# Shaping a minibinder around a phenylalanine in a PepSY-like protein

A phenylalanine sits on a short helix near the N-terminus of our target, a beta-lactamase-inhibitor-like PepSY-like domain-containing protein from Bacteroidota. The binding site runs from this helix across the neighbouring strands and loops, and the binder is a three-helix protein of 68 residues. Every structure and every effect on binding described here is computed, not measured.

Target sequence: MKRPLIKIFKSPPKSVPEAIQKVLLSHFPGAINIDWEQKKVSYEAIFYMNDIEHIARFSHEGILKEYKKNLWPSELPKEIADECNKLGEIMNAIVILRKENRFFEVIIRDPALKRNLLLFNENGDLLDSHKL

Starting binder: DAIKLFERAHNALARELRRQGYSRETIAKLGKAFEALKEKYKDKLNSPEAAEEFKEKFFELAEKFRGQ

Co-folded model of the target and the binder:
């Protein structure tokens, strides 16, 4: 599709049950610019805290399942950054917090200008990779 | 609130570009360009014609950065 961005102006802000909105603010009291999306089994909020994009996913019952935060490449653990830099240029990264587990999702651009999404655990082990 | 609508559009664009693998730096540069565009139109967004013009320029900026 040549113009996927047109949808941005056609869609009104999505809404979710008020109880879920209150749960978000209880977890993230400083959240602003909140944008909701309903998924099949969850609600997903995208919001900002301290000018950093955050994404939180809740079950339909209001349980926080996952929390994501944008990172600058310099915020990656050294071992992960070093491995990514061997493969290409780090384009962007996020940290993913699932209860007690931390993961890093990194998008790199290889020398052939192809983009790859890499998923690491907090120990620096590569768990998954695929081309974008 | 027209300004909030455009802020949400900008944020949605930035999120999509991140998912497509644009650099954090490129997304920030696009954000500065959209802030300048928003400032130009801030008092005109209640006009349907100006709102449509803003959307067209928003799309043009997005396409320009998509090729980078």
């Amino acid at each position: 599709m040549k113009r996927p961005l047109i949808k941005i102006f056609k869609s009104p802000p999505k809404s979710v049950p008020e109880a879920i909105q209150k749960v978000l603010l209880s977890h993230f009291p400083g959240a602003i610019n909140i944008d909701w999306e309903q998924k099949k089994v969850s609600y997903e909020a995208i919001f900002y805290m301290n000018d950093i994009e955050h994404i939180a996913r809740f079950s339909h019952e209001g349980i926080l399942k996952e929390y994501k935060k944008n990172l600058w490449p310099s915020e990656l653990p050294k071992e992960i950054a070093d491995e990514c830099n061997k493969l290409g240029e780090i384009m962007n990264a996020i940290v993913i917090l699932r209860k007690e587990n931390r993961f890093f999702e990194v998008i790199i651009r290889d020398p052939a200008l192809k983009r790859n999404l890499l998923l690491f655990n907090e120990n620096g082990d590569l768990l998954d990779s695929h081309k974008l | 609130d027209a300004i909030k609508l455009f802020e949400r559009a900008h944020n949605a664009l930035a999120r999509e570009l991140r998912r497509q693998g644009y650099s954090r730096e490129t997304i920030a540069k696009l954000g500065k360009a959209f802030e300048a565009l928003k400032e130009k139109y801030k008092d005109k967004l209640n006009s349907p014609e100006a709102a449509e013009e803003f959307k067209e320029k928003f799309f043009e900026l997005a396409e320009k950065f998509r090729g980078q």

At the start, binder helices 1 and 3 surround that phenylalanine, target Phe9. Helix 1 continues across the target's strands, and the following loop and helix 2 reach target Met91, Asn92 and Trp72. Each step mutates the working design, the best binder so far, and is compared with it.

## Step 1: F59I

The binder bearing F59I is predicted to hold the target better than the starting design. In helix 3, Phe59 rests against target Leu5 and Ile6, whereas Ile59 meets target Phe9. Binder Phe58 also gains target Ile8, Ala28 reaches target Trp72, and Glu16 forms a salt bridge with target Arg3. Such scattered gains suggest that a smaller side chain lets the whole binder settle differently. F59I enters the working design.

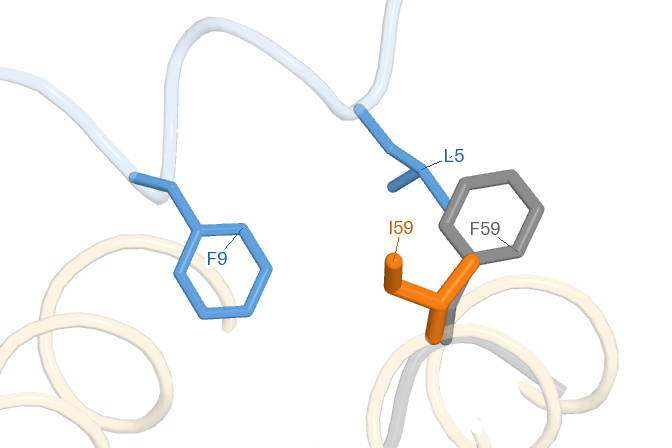
F59I near target Leu5 and Phe9, with the old binder laid onto the new pose; in close-ups, the old side chain is gray, the new one orange and target residues blue. Only one of the repeated predictions is pictured each time, with dashes for its possible hydrogen bonds; the text follows the consensus of the predictions, so the two can differ.

## Step 2: R8I

R8I is classed as affinity-reducing in the prediction. Arg8, in helix 1, lies against target Pro13 and Asp35, and isoleucine keeps only the aspartate. A hydrocarbon offers that carboxylate neither a charge nor a hydrogen bond, which probably explains the loss. Arg8 stays.

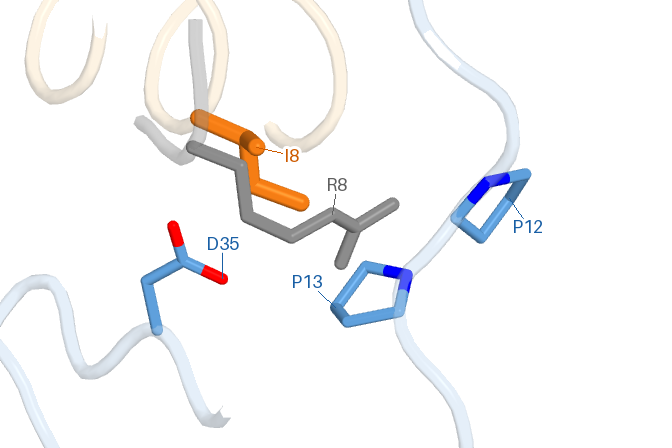
R8I beside target Pro12, Pro13 and Asp35.

## Step 3: N11I and G67D

Set against the working design, the N11I/G67D variant is a far weaker predicted binder. Asn11, in helix 1, hydrogen-bonds to the backbone of target Asn33 and leans on Tyr48, while Gly67, at the end of helix 3, only grazes target Lys2. The variant cannot be placed reliably, so there are no new contacts to read. Losing the hydrogen bond is a plausible cause, but either mutation could be responsible. Both are dropped.

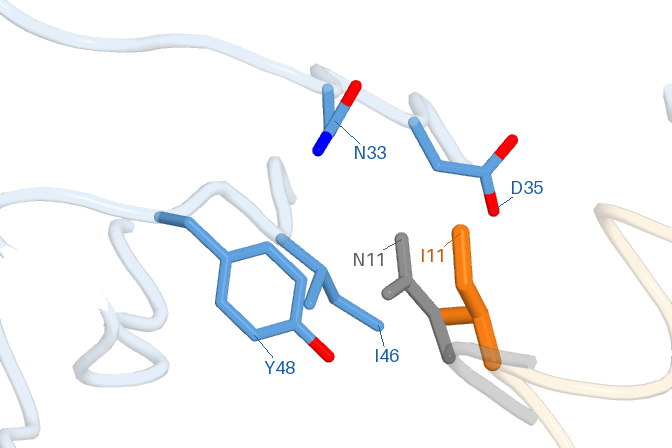
N11I among target Asn33, Asp35, Ile46 and Tyr48.

## Step 4: S23V

With S23V, the binder is expected to stick far less well. Ser23 lies in the loop just before helix 2 and only brushes target Met91, yet valine leaves the model without a dependable binding arrangement. So slight a contact does not explain this; perhaps serine helps shape the loop. Ser23 is retained.

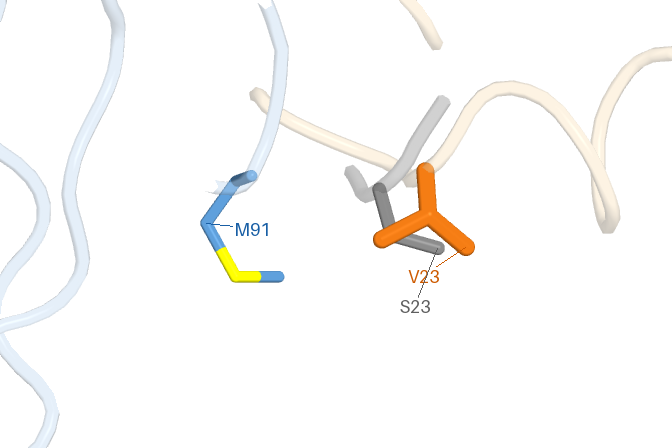
S23V next to target Met91.

## Step 5: S23N

The prediction classes S23N as strongly affinity-reducing. Again, the light touch on target Met91 gives way to an uncertain placement. Asparagine is polar, so polarity alone is evidently insufficient, and serine's small size or exact geometry may matter. Ser23 remains.

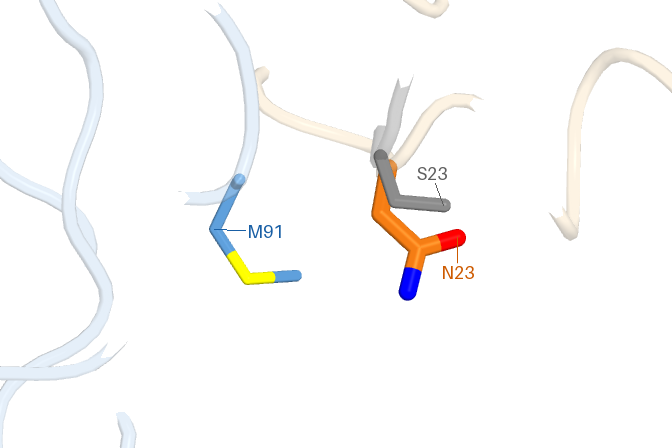
S23N next to target Met91.

## Step 6: R8H

The R8H variant is modelled as roughly equivalent to the working design. Histidine gives up target Pro13 but stays against Asp35 and hydrogen-bonds to it. Binder Glu16 and Arg66 lose contacts with target Arg3, with no clear net cost. Together with R8I, this suggests that position 8 needs a polar partner for the aspartate. The working design keeps Arg8.

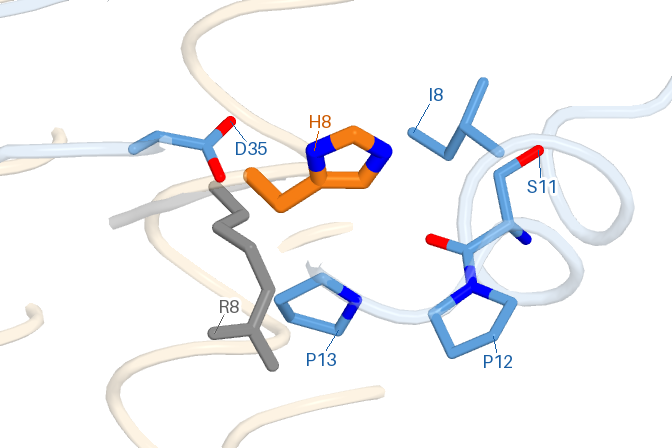
R8H with target Ile8, Ser11, Pro12, Pro13 and Asp35.

## Step 7: A62L

A62L gives a binder predicted to grip less well. Alanine and leucine both touch target Leu5 from helix 3, but their surroundings differ. Binder Phe54 gains target Phe9, while Glu63 loses target Leu5, Arg66 loses its hydrogen bond to the target Arg3 backbone, and Ala28 leaves target Trp72. The extra bulk seems to nudge the binder out of its seat, so Ala62 stays.

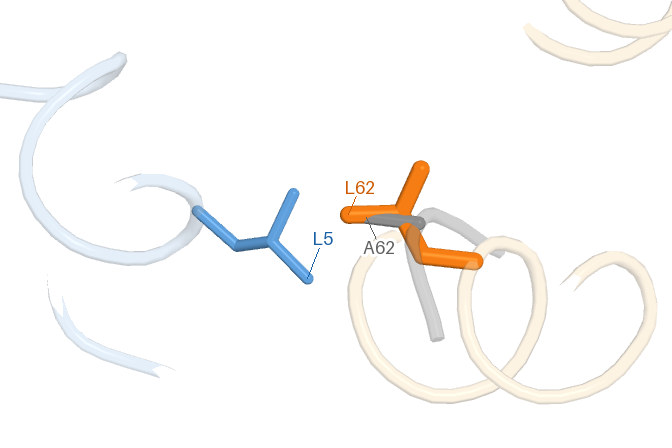
A62L at target Leu5, with the old binder laid onto the new pose.

## Step 8: G67S

G67S is computed to be affinity-neutral. Like glycine, serine makes only glancing contact with target Lys2, as befits a position at the rim of the interface. It is not carried forward.

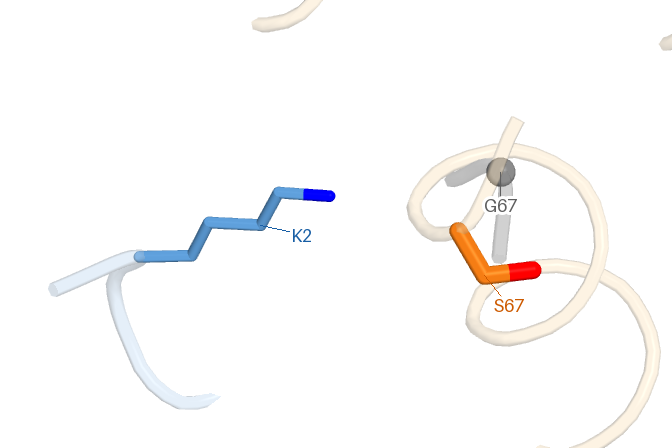
G67S near target Lys2.

## Step 9: A28H

Compared with the working design, the A28H variant is a stronger predicted binder. Both residues touch target Trp72 from helix 2, but an imidazole ring can offer the indole more surface than a methyl group can. One turn along, binder Lys32 gains a salt bridge with target Asp51. These gains apparently outweigh the contact lost between binder Arg66 and target Arg3. A28H joins the working design.

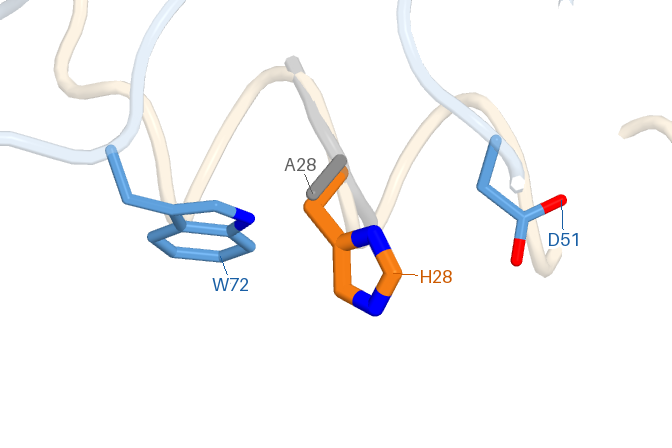
A28H beside target Asp51 and Trp72.

## Step 10: R15K and F58L

The binder carrying R15K and F58L is expected to hold on less well. Arg15, in helix 1, lies across target Ile46 and Glu53; lysine instead forms a salt bridge with target Glu44. In helix 3, Phe58 sits against target Phe9, whereas leucine only skims Phe9 and target Leu5. Despite some new contacts elsewhere, binder Phe6 and Ala9 also lose Phe9. A loosened hydrophobic cluster could explain the result, though the two mutations cannot be separated. Neither is kept.

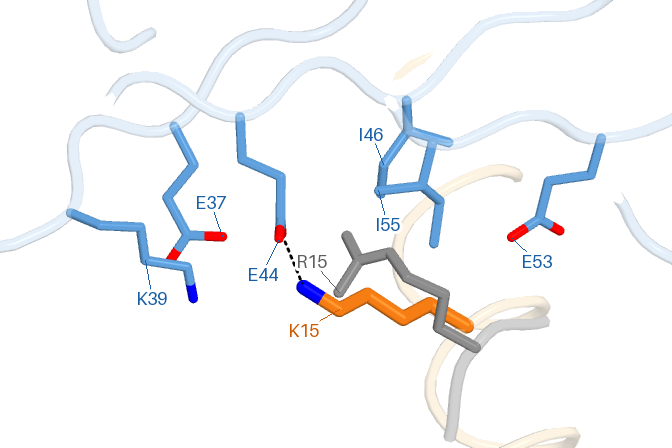
R15K among target Glu37, Lys39, Glu44, Ile46, Glu53 and Ile55.

## Step 11: R66H

R66H falls in the affinity-neutral class of predictions. Here Arg66, late in helix 3, only brushes target Lys2, Pro4 and Leu5, and histidine makes no lasting contact. There appears to be little to lose, and Arg66 stays.

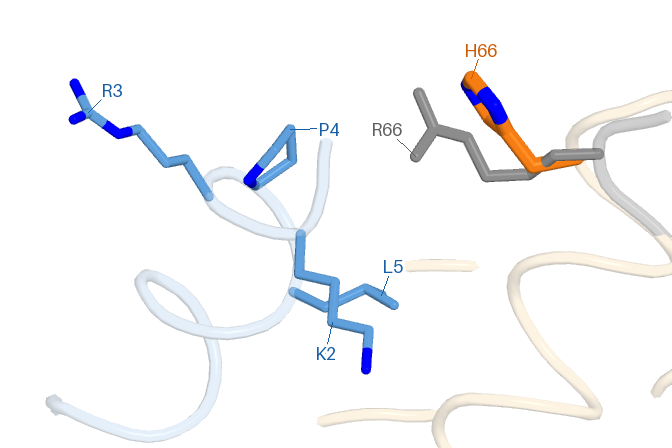
R66H near target Lys2, Arg3, Pro4 and Leu5.

## Step 12: A14S and K38E

The A14S/K38E variant is modelled as a weaker binder than the working design. Ala14 in helix 1 grazes target Tyr48, and Lys38 in helix 2 grazes target Asn33; neither replacement keeps a stable contact. Binder Asn11 trades its hydrogen bond to the Asn33 backbone for one to Tyr48, while binder Glu7 loses Asn33 and His10 loses Tyr48. Binder Glu35 also comes close to target Asp51, where like charges may repel. Which mutation drives this is unresolved, and both are discarded.

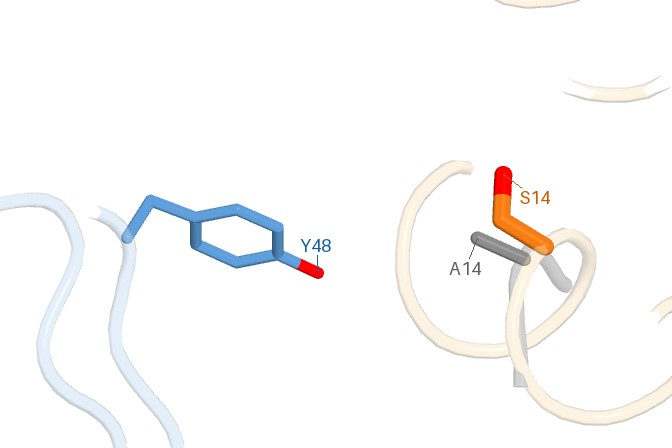
A14S beside target Tyr48.

## Step 13: G21Y

With G21Y, the binder is predicted to attach far less well. Gly21, in the loop after helix 1, hydrogen-bonds through its backbone to target Arg115. The tyrosine variant has no trustworthy bound arrangement. Glycine can adopt backbone angles that other residues resist, so tyrosine may distort the turn or simply crowd the target. Gly21 is retained.

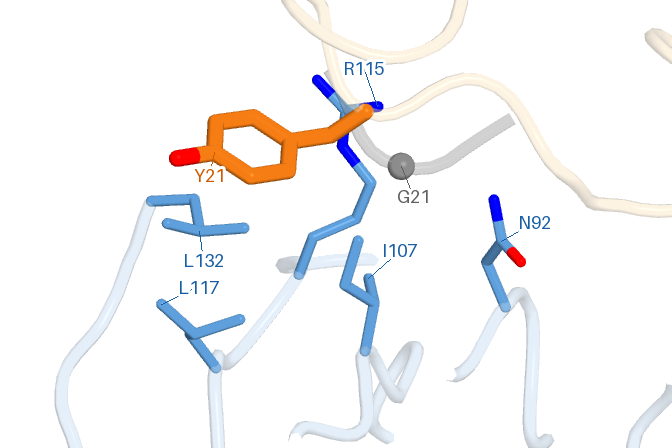
G21Y with target Asn92, Ile107, Arg115, Leu117 and Leu132.

## Step 14: K4H and E7I

Together, K4H and E7I are classed as affinity-enhancing in the model. Both lie early in helix 1. Lys4 has no consistent partner, while histidine lightly touches target Ile34 and Asp35. Ile7 rests on target Asn33, as Glu7 does. Binder Asn11 shifts from target Tyr48 to Ile46, and binder Arg24 and Glu35 gain hydrogen bonds to target Asn70 and Asn33, respectively. Shedding two charges may let the helix sit more snugly, but neither mutation can be credited alone. Both enter the working design.

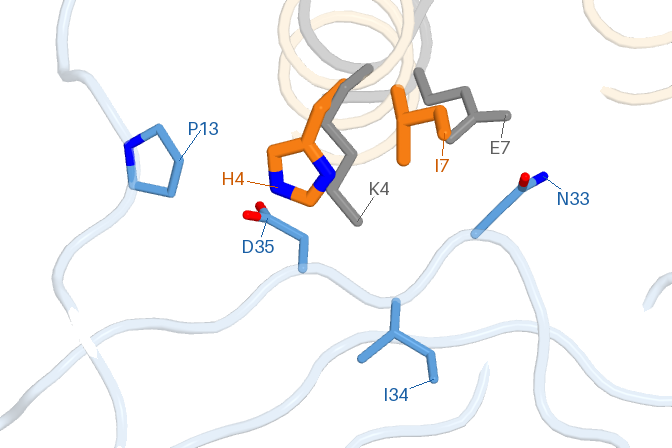
E7I and K4H near target Pro13, Asn33, Ile34 and Asp35.

## Step 15: R18I

Beside the working design, the R18I variant is a weaker predicted binder. Arg18, near the end of helix 1, lies along target Asn92 and Ile94, makes a backbone hydrogen bond with Asn92 and forms a salt bridge with Glu105. Isoleucine touches only target Glu53. Binder Arg15 swaps Glu53 for a salt bridge with target Glu44, which apparently cannot make up for the lost reach and charge. Arg18 stays.

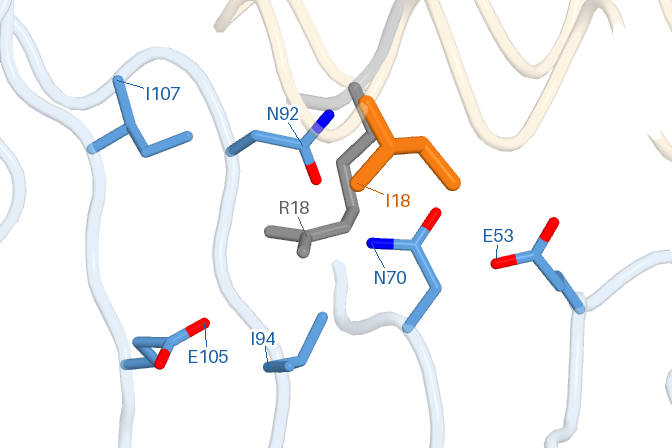
R18I among target Glu53, Asn70, Asn92, Ile94, Glu105 and Ile107.

## Step 16: I59T

The binder bearing I59T is expected to stick about as well as the working design. Where isoleucine meets target Phe9, threonine only skims Phe9 and target Leu5. Binder Leu5 moves from Phe9 to target Pro13, and binder Phe58 loses target Ile8. Since this costs little, the benefit of F59I probably owes more to removing the bulky ring than to isoleucine's own contact. Ile59 remains.

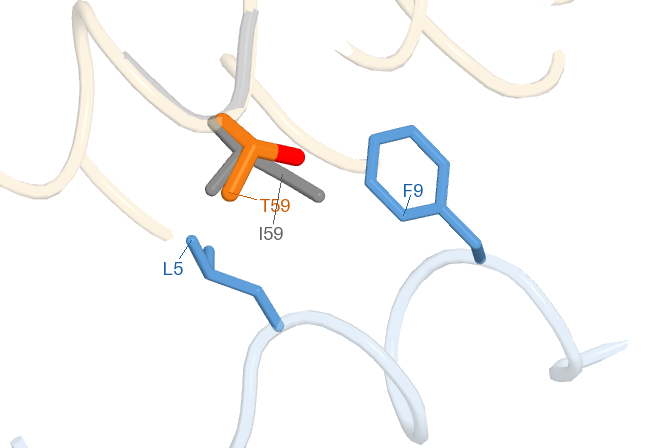
I59T near target Leu5 and Phe9.

## The resulting design

The best design overall carries K4H, E7I, A28H and F59I. It is predicted to bind far better than the starting design, with a confidently modelled interface.

Final binder: DAIHLFIRAHNALARELRRQGYSRETIHKLGKAFEALKEKYKDKLNSPEAAEEFKEKFIELAEKFRGQ

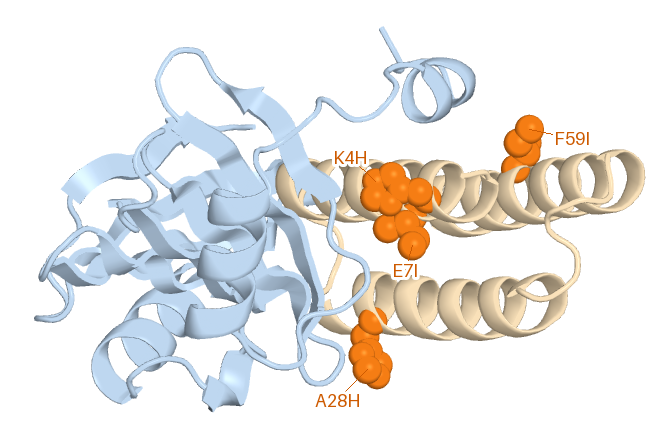
The whole final complex, with the target pale blue, the binder pale orange and side chains that differ from the start as orange spheres.

## What this target wants from a binder

The predictions favor a closely fitted hydrophobic cluster on the target's N-terminal helix. Binder Leu5, Phe6, Ala9, Phe58 and Ile59 surround target Phe9, and Ala62 meets target Leu5. Position 59 does better with a compact, branched side chain than with phenylalanine, and position 62 with alanine than with leucine.

Across the strands, they favor polar side chains matched to their partners: arginine or histidine at binder position 8 for target Asp35, and arginine at 18 to reach past target Ile94 to Glu105. Histidine at 28 suits target Trp72, and His4 with Ile7 is favored as a pair. Binder Asn11, Arg15 and Phe58 look worth keeping, though each was changed only alongside another residue.

The predictions argue against isoleucine at 8 or 18, against combining A14S with K38E, and most strongly against the N11I/G67D pair and the replacements tried at loop residues Gly21 and Ser23. By contrast, histidine at 66 or serine at 67 makes little predicted difference.